# Substitutions in an antibody Fv designed against a mannose-6-phosphate isomerase domain protein

The target was a mannose-6-phosphate isomerase type II C-terminal domain-containing protein from a Gammaproteobacteria bacterium.

Target sequence: MLSLSFISLAYHGELILETRVKRPWGYYRVIHTIGKTIKVKELVIEPGKSLSNQRHFKRSEMWYVVKGKCMVNDDILSPLTESYNIPAKTWHRGYNPFNESCHIIEVQHGIECIEEDIEVNNN

Starting Fv: VH: QVQLQQSGAELVKPGASVKLSCKASGYKFLYRDMHWVKQRPGQGLEWIGEIYALEDYTNYNQIFEGKATLTVDKSSTTAYLQLSSLTSEDSAVYYCARSEEDGPIFDYWGQGTSVTVSS VL: DIVMTQSPSSLTVTAGEKVTMTCKSSQSLNVSGSDNSLLTWYQQIPGQPPKLLIYWASTRHSGVPDRFTGSGSGTDFTLTISSVQAEDLAVYYCQNNNNFAITFGVGTKLELK

Computed backbone of the complex, before any changes:
Amino acid sequence: MLSLSFISLAYHGELILETRVKRPWGYYRVIHTIGKTIKVKELVIEPGKSLSNQRHFKRSEMWYVVKGKCMVNDDILSPLTESYNIPAKTWHRGYNPFNESCHIIEVQHGIECIEEDIEVNNN
Amino acid sequence: QVQLQQSGAELVKPGASVKLSCKASGYKFLYRDMHWVKQRPGQGLEWIGEIYALEDYTNYNQIFEGKATLTVDKSSTTAYLQLSSLTSEDSAVYYCARSEEDGPIFDYWGQGTSVTVSS
Amino acid sequence: DIVMTQSPSSLTVTAGEKVTMTCKSSQSLNVSGSDNSLLTWYQQIPGQPPKLLIYWASTRHSGVPDRFTGSGSGTDFTLTISSVQAEDLAVYYCQNNNNFAITFGVGTKLELK
Repeated sequence: MLSLSFISLAYHGELILETRVKRPWGYYRVIHTIGKTIKVKELVIEPGKSLSNQRHFKRSEMWYVVKGKCMVNDDILSPLTESYNIPAKTWHRGYNPFNESCHIIEVQHGIECIEEDIEVNNN
Repeated sequence: QVQLQQSGAELVKPGASVKLSCKASGYKFLYRDMHWVKQRPGQGLEWIGEIYALEDYTNYNQIFEGKATLTVDKSSTTAYLQLSSLTSEDSAVYYCARSEEDGPIFDYWGQGTSVTVSS
Repeated sequence: DIVMTQSPSSLTVTAGEKVTMTCKSSQSLNVSGSDNSLLTWYQQIPGQPPKLLIYWASTRHSGVPDRFTGSGSGTDFTLTISSVQAEDLAVYYCQNNNNFAITFGVGTKLELK
């Protein structure tokens, strides 16, 4: 479920308040929430960048690439790919070995969708 | 119980450097941004910058670039603010503050550290 | 940078009075497609650090009494205290919570007659 705010923000760049959470790999922003059981985010992974290898205990995730390409583990995702499901407790690493920014809609759902629900493994 | 315990008051000379600490407890320190805020009497609040320890991310207010350096010690869950080349304009109370996970809404603040720069 | 302008600079009131203070931003704080504005209010009691009161312009933080009401959108925001009590004597700051350029107003000081 893509909200009108996502589409509107894409058309009006500089007029839109900065809601992006900047990170060394790019940024994310929260598009919508329903209570604490559903959270919709945009992730943008810049070329050559990677998220941590991570898993979550209280939520599952669905990823849909809307622009560019990325990898999740060994799988390539693009706008031609169906949604990619990441069940709770599943290790996953999203990364962009390609030459253009990758824009992803991430739908979180579960008992509780909080960013602190994360375990990292790539030391 | 979330707590941010800051180091004690500092009296320092112009030109020196000082390193302030903020010991965090009661939450997952690596997974929340820590912010620093300066308060001079009569001048309100100024945002200095933020640090996100999990991904080694720092972001500074442009006016504090070159003045402030933010670091963390992950094992002691302590954030640090170093101020360099001190002048009387650096005399202030400095706060650490934790943000909500999805934006800069400061839900917990340290008690503040007073820095006095006198010649 | 987004300039945050608070008025008045101080208010002197009698306990039990209704108090209204304003915060204006130099740019809209609205999020397109949402009713929420990126505006936060803090209370700072003398000798204490600031304390979160209201975020997203109108949402009270947990534990904040319902006599505190935030309202407004766009560039014009209001904090209202419906019946001032002695413990409400403080400086009130507004903040834009834009991740890109965080700025605060200079504060409104609330005093008791």

Binder residues carry H: (heavy chain) or L: (light chain), and target residues have no prefix. Numbering is sequential along each chain.

The site centred on two target loops, L17 to W25 and I114 to V120, along with strand residues including Y28, V30 and K39. CDR-L1, CDR-L3 and CDR-H2 lay along the first loop, while CDR-H1 and CDR-H3 reached the second. Salt bridges joined the heavy chain to R23, K39 and E116.

All structures and outcomes here were computed, not measured. Each mutant was built on and compared with the reference, the best design up to that point.

## 1. H:Y52E/L:N98E

H:Y52 in CDR-H2 rested against R23, and L:N98 in CDR-L3 grazed L17 and E18. Set against the reference, the mutant was predicted to bind less well. It could not be placed reliably on the target, so contacts offered no explanation, and neither substitution could be singled out.

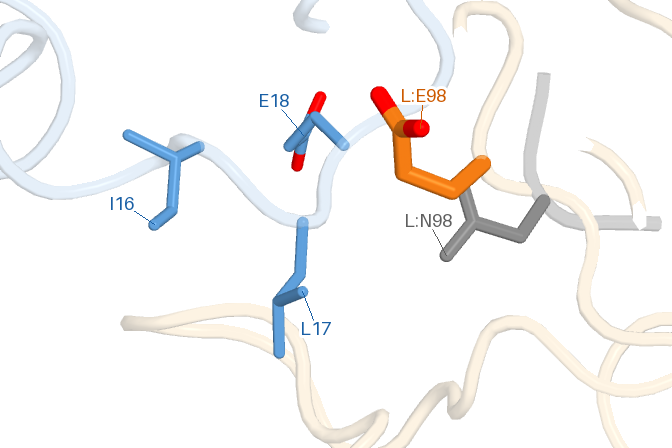
L:N98E beside target I16, L17 and E18, with the old side chain gray, the new one orange and target residues blue. Throughout, dashed lines are the polar contacts of just the one model drawn; the description keeps to bonds found in a majority of the models.

## 2. H:Y57F

H:Y57 in CDR-H2 lay against K22 and P24. Removing its hydroxyl left predicted binding about as it was, and the reference stood. Phenylalanine covered K22, R23 and P24, suggesting that the ring did most of the work.

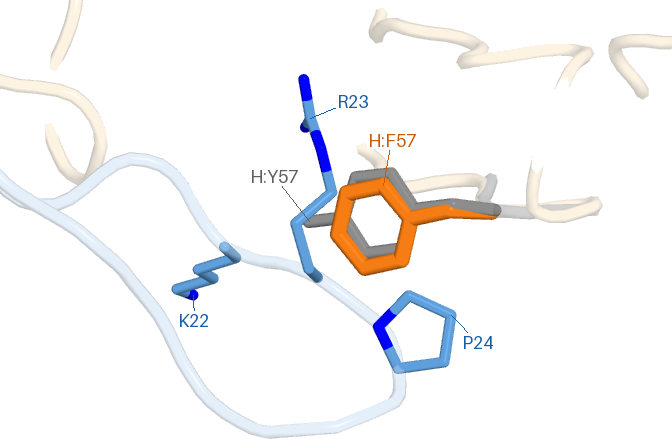
H:Y57F with target K22, R23 and P24.

## 3. H:Y57L

The same tyrosine over K22 and P24 became leucine. This made for a worse predicted binder, with no dependable model of the complex. A branched side chain may be a poor replacement for a flat ring against proline and the aliphatic part of lysine.

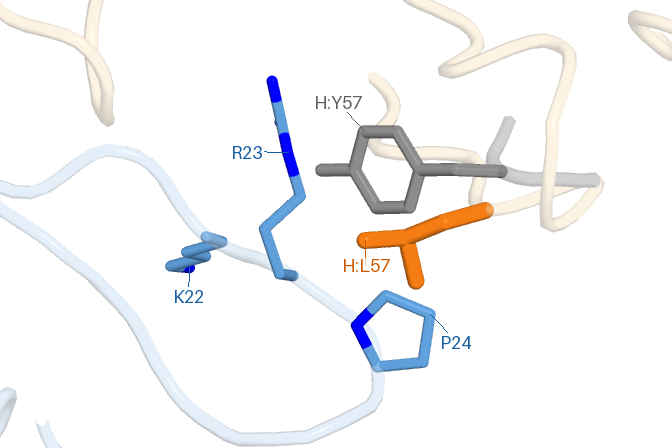
H:Y57L with target K22, R23 and P24.

## 4. H:Y57R/L:S32T

Arginine replaced the ring on K22 and P24, and threonine replaced L:S32, a CDR-L1 residue without lasting target contact. In computed binding, the advantage went to the reference. The mutant's placement was uncertain. A positive charge beside K22 and R23 was a plausible cause, although the substitutions were not tested separately.

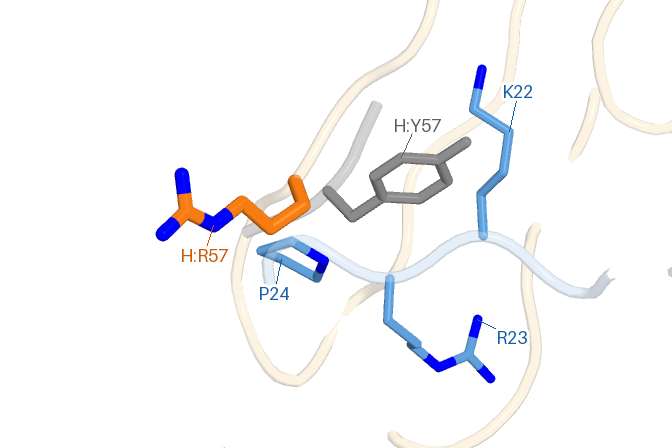
H:Y57R with target K22, R23 and P24.

## 5. H:K28S

H:K28 in CDR-H1 leaned on E116 and hydrogen-bonded to it through its own backbone. With serine, the interface was predicted to be less stable, and no convincing bound arrangement emerged. Serine could in principle keep the backbone bond, so lysine's length or its charge near E116 may have mattered.

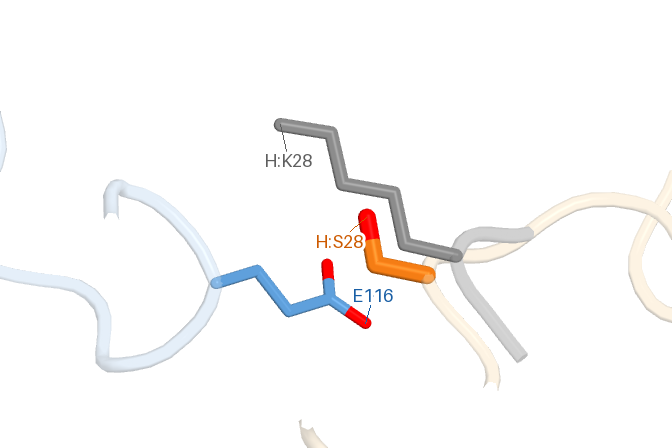
H:K28S with target E116.

## 6. H:D102N/L:N99H

H:D102 in CDR-H3 touched V30 and formed a salt bridge with K39, close to the like charge of E115. L:N99 lay against R20 and hydrogen-bonded to the backbone of T19 and R20. Predicted affinity fell below that of the reference. With no trustworthy model of the complex, loss of the salt bridge or the backbone bonds remained only a possible reason.

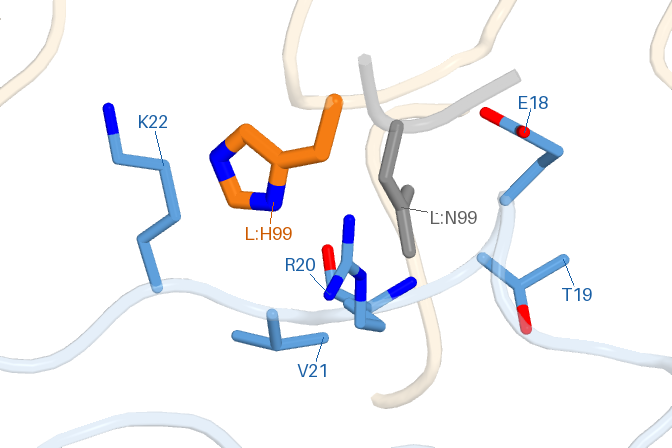
L:N99H with the target loop from E18 to K22.

## 7. H:G103W

H:G103 in CDR-H3 made no consistent contact with the target. The tryptophan mutant's predicted binding was superior, and it became the reference.

The indole reached T19, and neighbouring H:D102 gained packing and a hydrogen bond with Y28. The H:E55 salt bridge to R23 and the bond from the H:E101 backbone to Y28 were lost. Filling unused space with a large ring probably outweighed those losses.

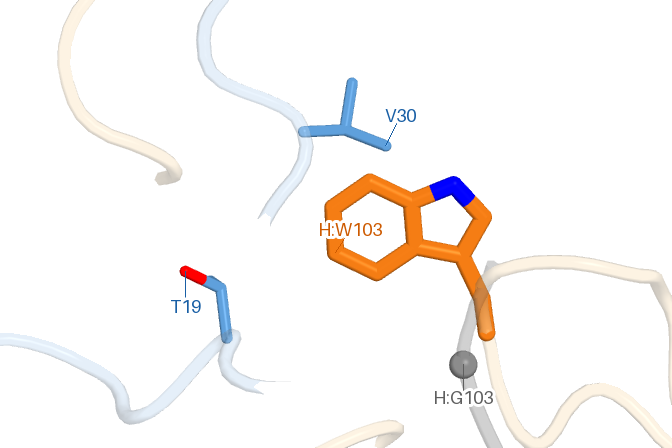
H:G103W with target T19 and V30.

## 8. L:N97G/L:F100Q

In CDR-L3, L:N97 had no persistent target contact, while L:F100 lay against E18 and K22. Together the substitutions greatly strengthened predicted binding, and both were carried forward.

L:Q100 kept the packing and added a hydrogen bond to the R20 backbone. L:G97 only brushed L17 and E18, and L:N98 eased away from E18. Either the new bond or a loop shape allowed by glycine could have helped, and this mutant alone could not distinguish them.

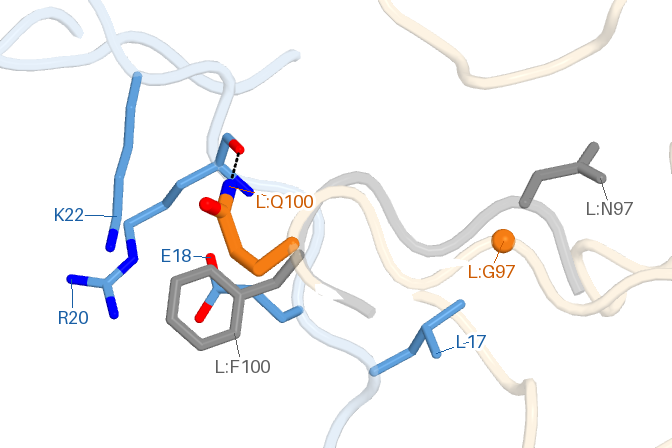
L:N97G/L:F100Q with target L17, E18, R20 and K22.

## 9. L:Q100F

L:Q100, which touched E18 and K22 and bonded to the R20 backbone, was returned to phenylalanine. The prediction was an essentially unchanged binder, so glutamine stayed.

The ring lay against E18, R20 and K22 without the hydrogen bond. Because this design differed from mutant 7 only by L:N97G, it pointed to glycine as the main source of the preceding gain, perhaps through loop conformation.

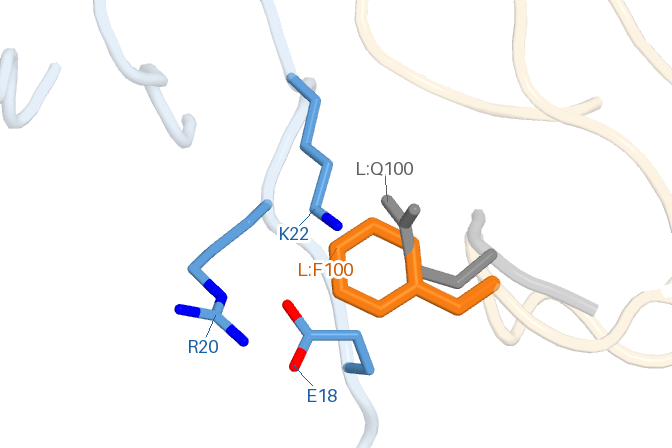
L:Q100F with target E18, R20 and K22.

## 10. H:Y52S

Serine replaced the H:Y52 ring that rested on R23. Computed binding favored the reference by a wide margin.

Serine hardly reached R23. H:E55 shifted from P24 to R23, H:D102 lost its hold on Y28, and L:S28 picked up contacts with L15. The tyrosine probably gave the arginine a broad surface to lie on and helped seat the surrounding loops.

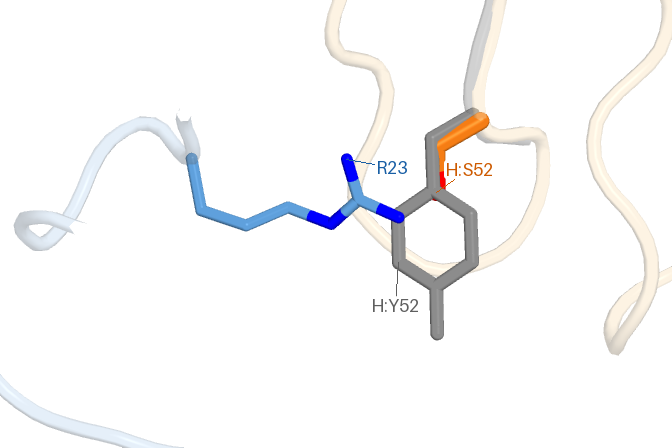
H:Y52S with target R23.

## 11. L:N98W

L:N98, only lightly in contact with L17 and E18, became tryptophan. The modelled interface came out less stable.

Tryptophan did pack against L17 and E18, but in CDR-L1, L:V31 lost T19 and L:L38 lost L17. The added bulk seemed to displace existing contacts.

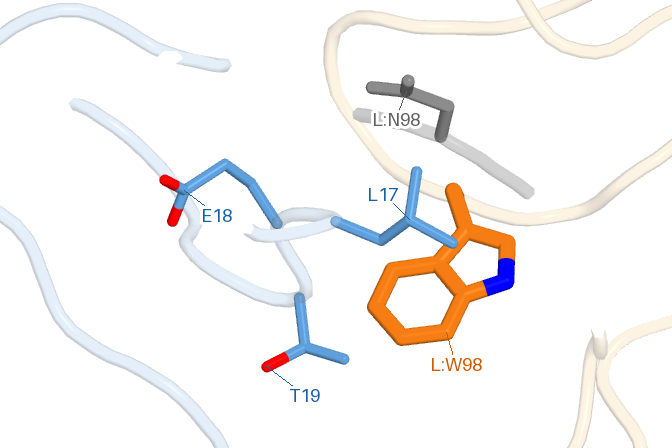
L:N98W with target L17, E18 and T19.

## 12. L:Q100Y

Tyrosine replaced the glutamine that contacted E18, K22 and the R20 backbone. Predicted affinity rose above that of the reference, and the substitution was kept.

L:Y100 lay against K22 and hydrogen-bonded to its backbone. L:N98 gained packing on L17 and a bond to the E18 backbone, and L:N99 settled against E18. Hydrogen bonds from H:E55 to W25 and from L:N99 to the T19 backbone were lost. Tyrosine may have combined what phenylalanine and glutamine offered separately, a ring and a hydrogen-bonding group.

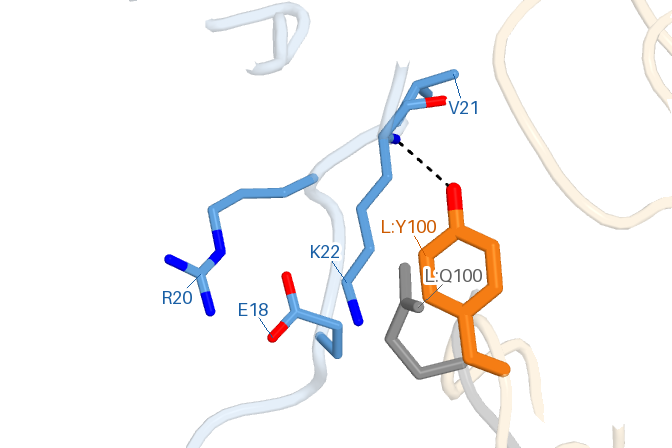
L:Q100Y with target E18, R20, V21 and K22.

## 13. H:Y31I

H:Y31 in CDR-H1 covered I118 and V120. Compared with the reference, the isoleucine mutant showed inferior predicted binding.

Isoleucine touched E116 and I118 but not V120. Hydrogen bonds gained from H:E55 to W25 and from L:Y100 to the R20 backbone did not compensate. The longer tyrosine likely spanned this hydrophobic patch better.

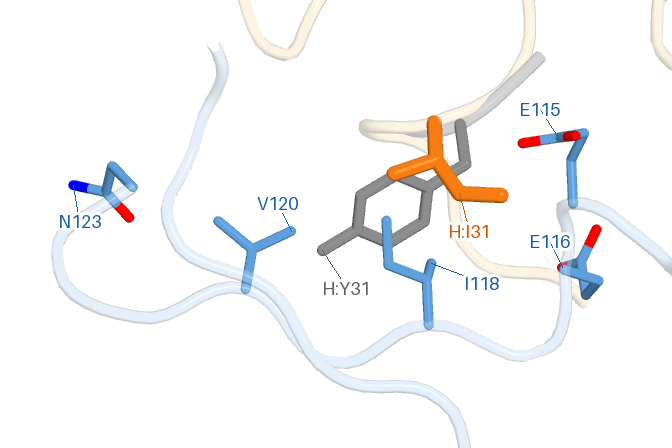
H:Y31I with target E115, E116, I118, V120 and N123.

## 14. H:Y31I/H:R32Y

The same substitution over I118 and V120 was paired with replacement of H:R32, the salt-bridge partner of E116. The pair sharply weakened predicted binding.

H:I31 again missed V120, and H:Y32 met E116 with packing and a hydrogen bond. H:K28 lost its backbone bond to E116, while H:E101 traded contacts at I114 and E115 for R23 and Y28. The drop exceeded that for H:Y31I alone, suggesting that the arginine's charge helped anchor this acidic loop.

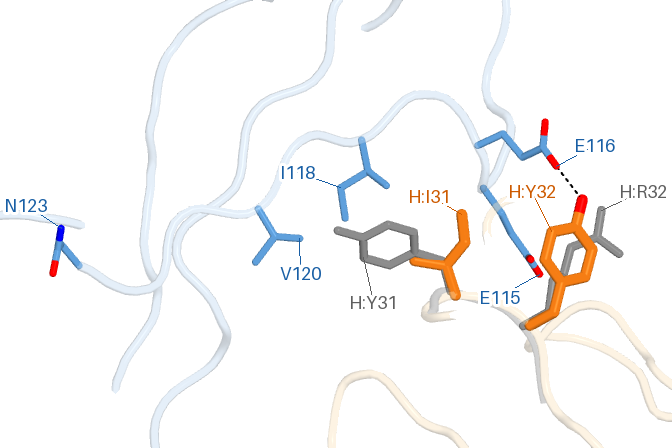
H:Y31I/H:R32Y with target E115, E116, I118, V120 and N123.

## 15. H:E55F/L:L29W

H:E55 in CDR-H2 sat against P24, and L:L29 in CDR-L1 just reached L17. Aromatic residues at both made for a far worse predicted binder. Its position on the target was unresolved, leaving the cause and each substitution's share unknown.

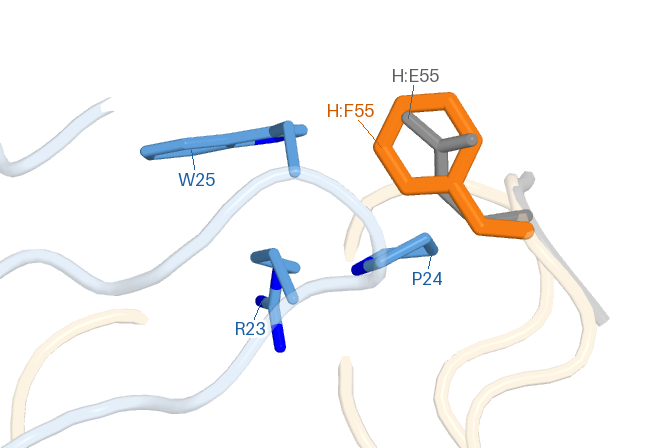
H:E55F, overlaid on the reference's pose, with target R23, P24 and W25.

## 16. H:Y57F

Phenylalanine was tried again, with H:Y57 now lying across K22, R23 and P24. Computed binding was effectively tied with the reference, which kept its tyrosine. Packing was the same, again suggesting that the hydroxyl was dispensable.

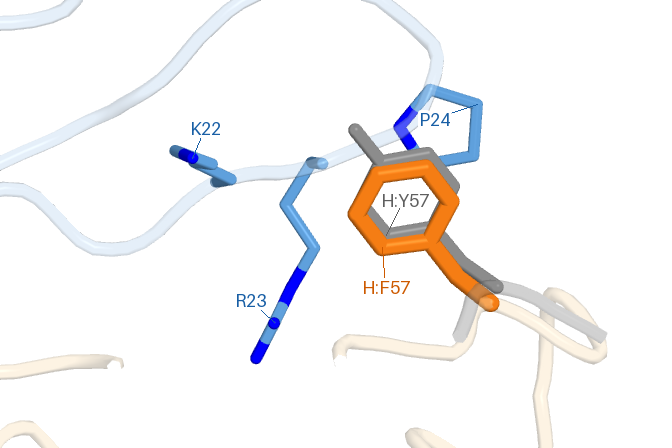
H:Y57F with target K22, R23 and P24.

## 17. H:Y52Q/H:D102S

H:Y52 rested on R23. H:D102, near E115, touched Y28 and V30, hydrogen-bonded to Y28 and paired with K39. Expected affinity stood below that of the reference.

H:Q52 still lay against R23 and hydrogen-bonded to it and to the K22 backbone. H:S102 kept Y28 but lost V30 and K39. H:E101 took over the K39 salt bridge, coming near E115 and losing its bond to the E116 backbone. Loss of the ring, the carboxylate or both may have been responsible.

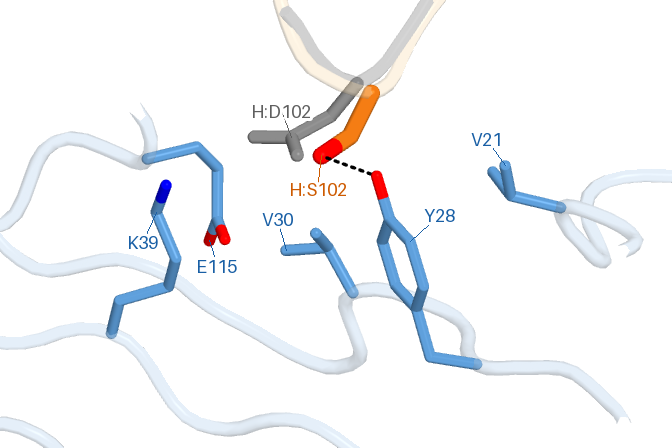
H:D102S with target V21, Y28, V30, K39 and E115.

## The resulting design and the target's preferences

Mutant 12 was the best overall. It carried H:G103W/L:N97G/L:F100Y relative to the start and was predicted to bind far better, with a confidently modelled interface.

Final Fv: VH: QVQLQQSGAELVKPGASVKLSCKASGYKFLYRDMHWVKQRPGQGLEWIGEIYALEDYTNYNQIFEGKATLTVDKSSTTAYLQLSSLTSEDSAVYYCARSEEDWPIFDYWGQGTSVTVSS VL: DIVMTQSPSSLTVTAGEKVTMTCKSSQSLNVSGSDNSLLTWYQQIPGQPPKLLIYWASTRHSGVPDRFTGSGSGTDFTLTISSVQAEDLAVYYCQNGNNYAITFGVGTKLELK

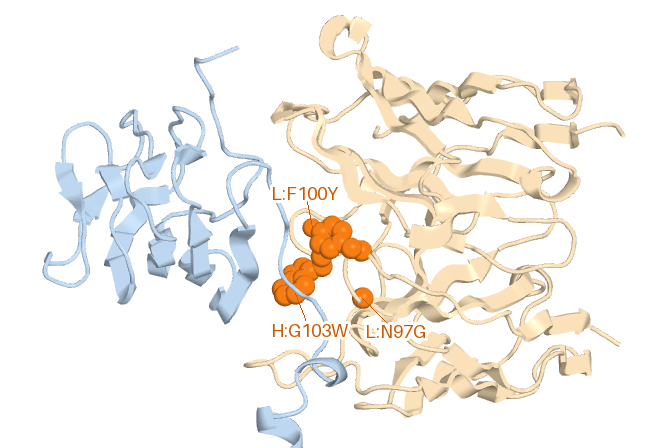
The final complex, with the target pale blue, the binder pale orange and side chains that differ from the start as orange spheres.

The predictions favored aromatic rings against the target's loops: H:Y52 on R23, tyrosine or phenylalanine at H:57 across K22 to P24, H:Y31 on I118 and V120, and H:W103 on T19 and the nearby strand residue V30. The best design also kept complementary charges, with H:R32 and H:K28 at E116, H:D102 at K39 and H:D33 at R23. Of these, H:D102 was changed only alongside other substitutions, and H:D33 was never varied.

In CDR-L3, the predictions favored glycine at L:97 and tyrosine at L:100, with the asparagines between them hydrogen-bonding to the backbone of E18 and R20. They argued against non-aromatic replacements at H:31, H:52 and H:57, removing the basic residues near E116, tryptophan at L:98, and the H:E55F/L:L29W pair. Added bulk appeared useful where it reached open surface and costly where it displaced neighbouring contacts.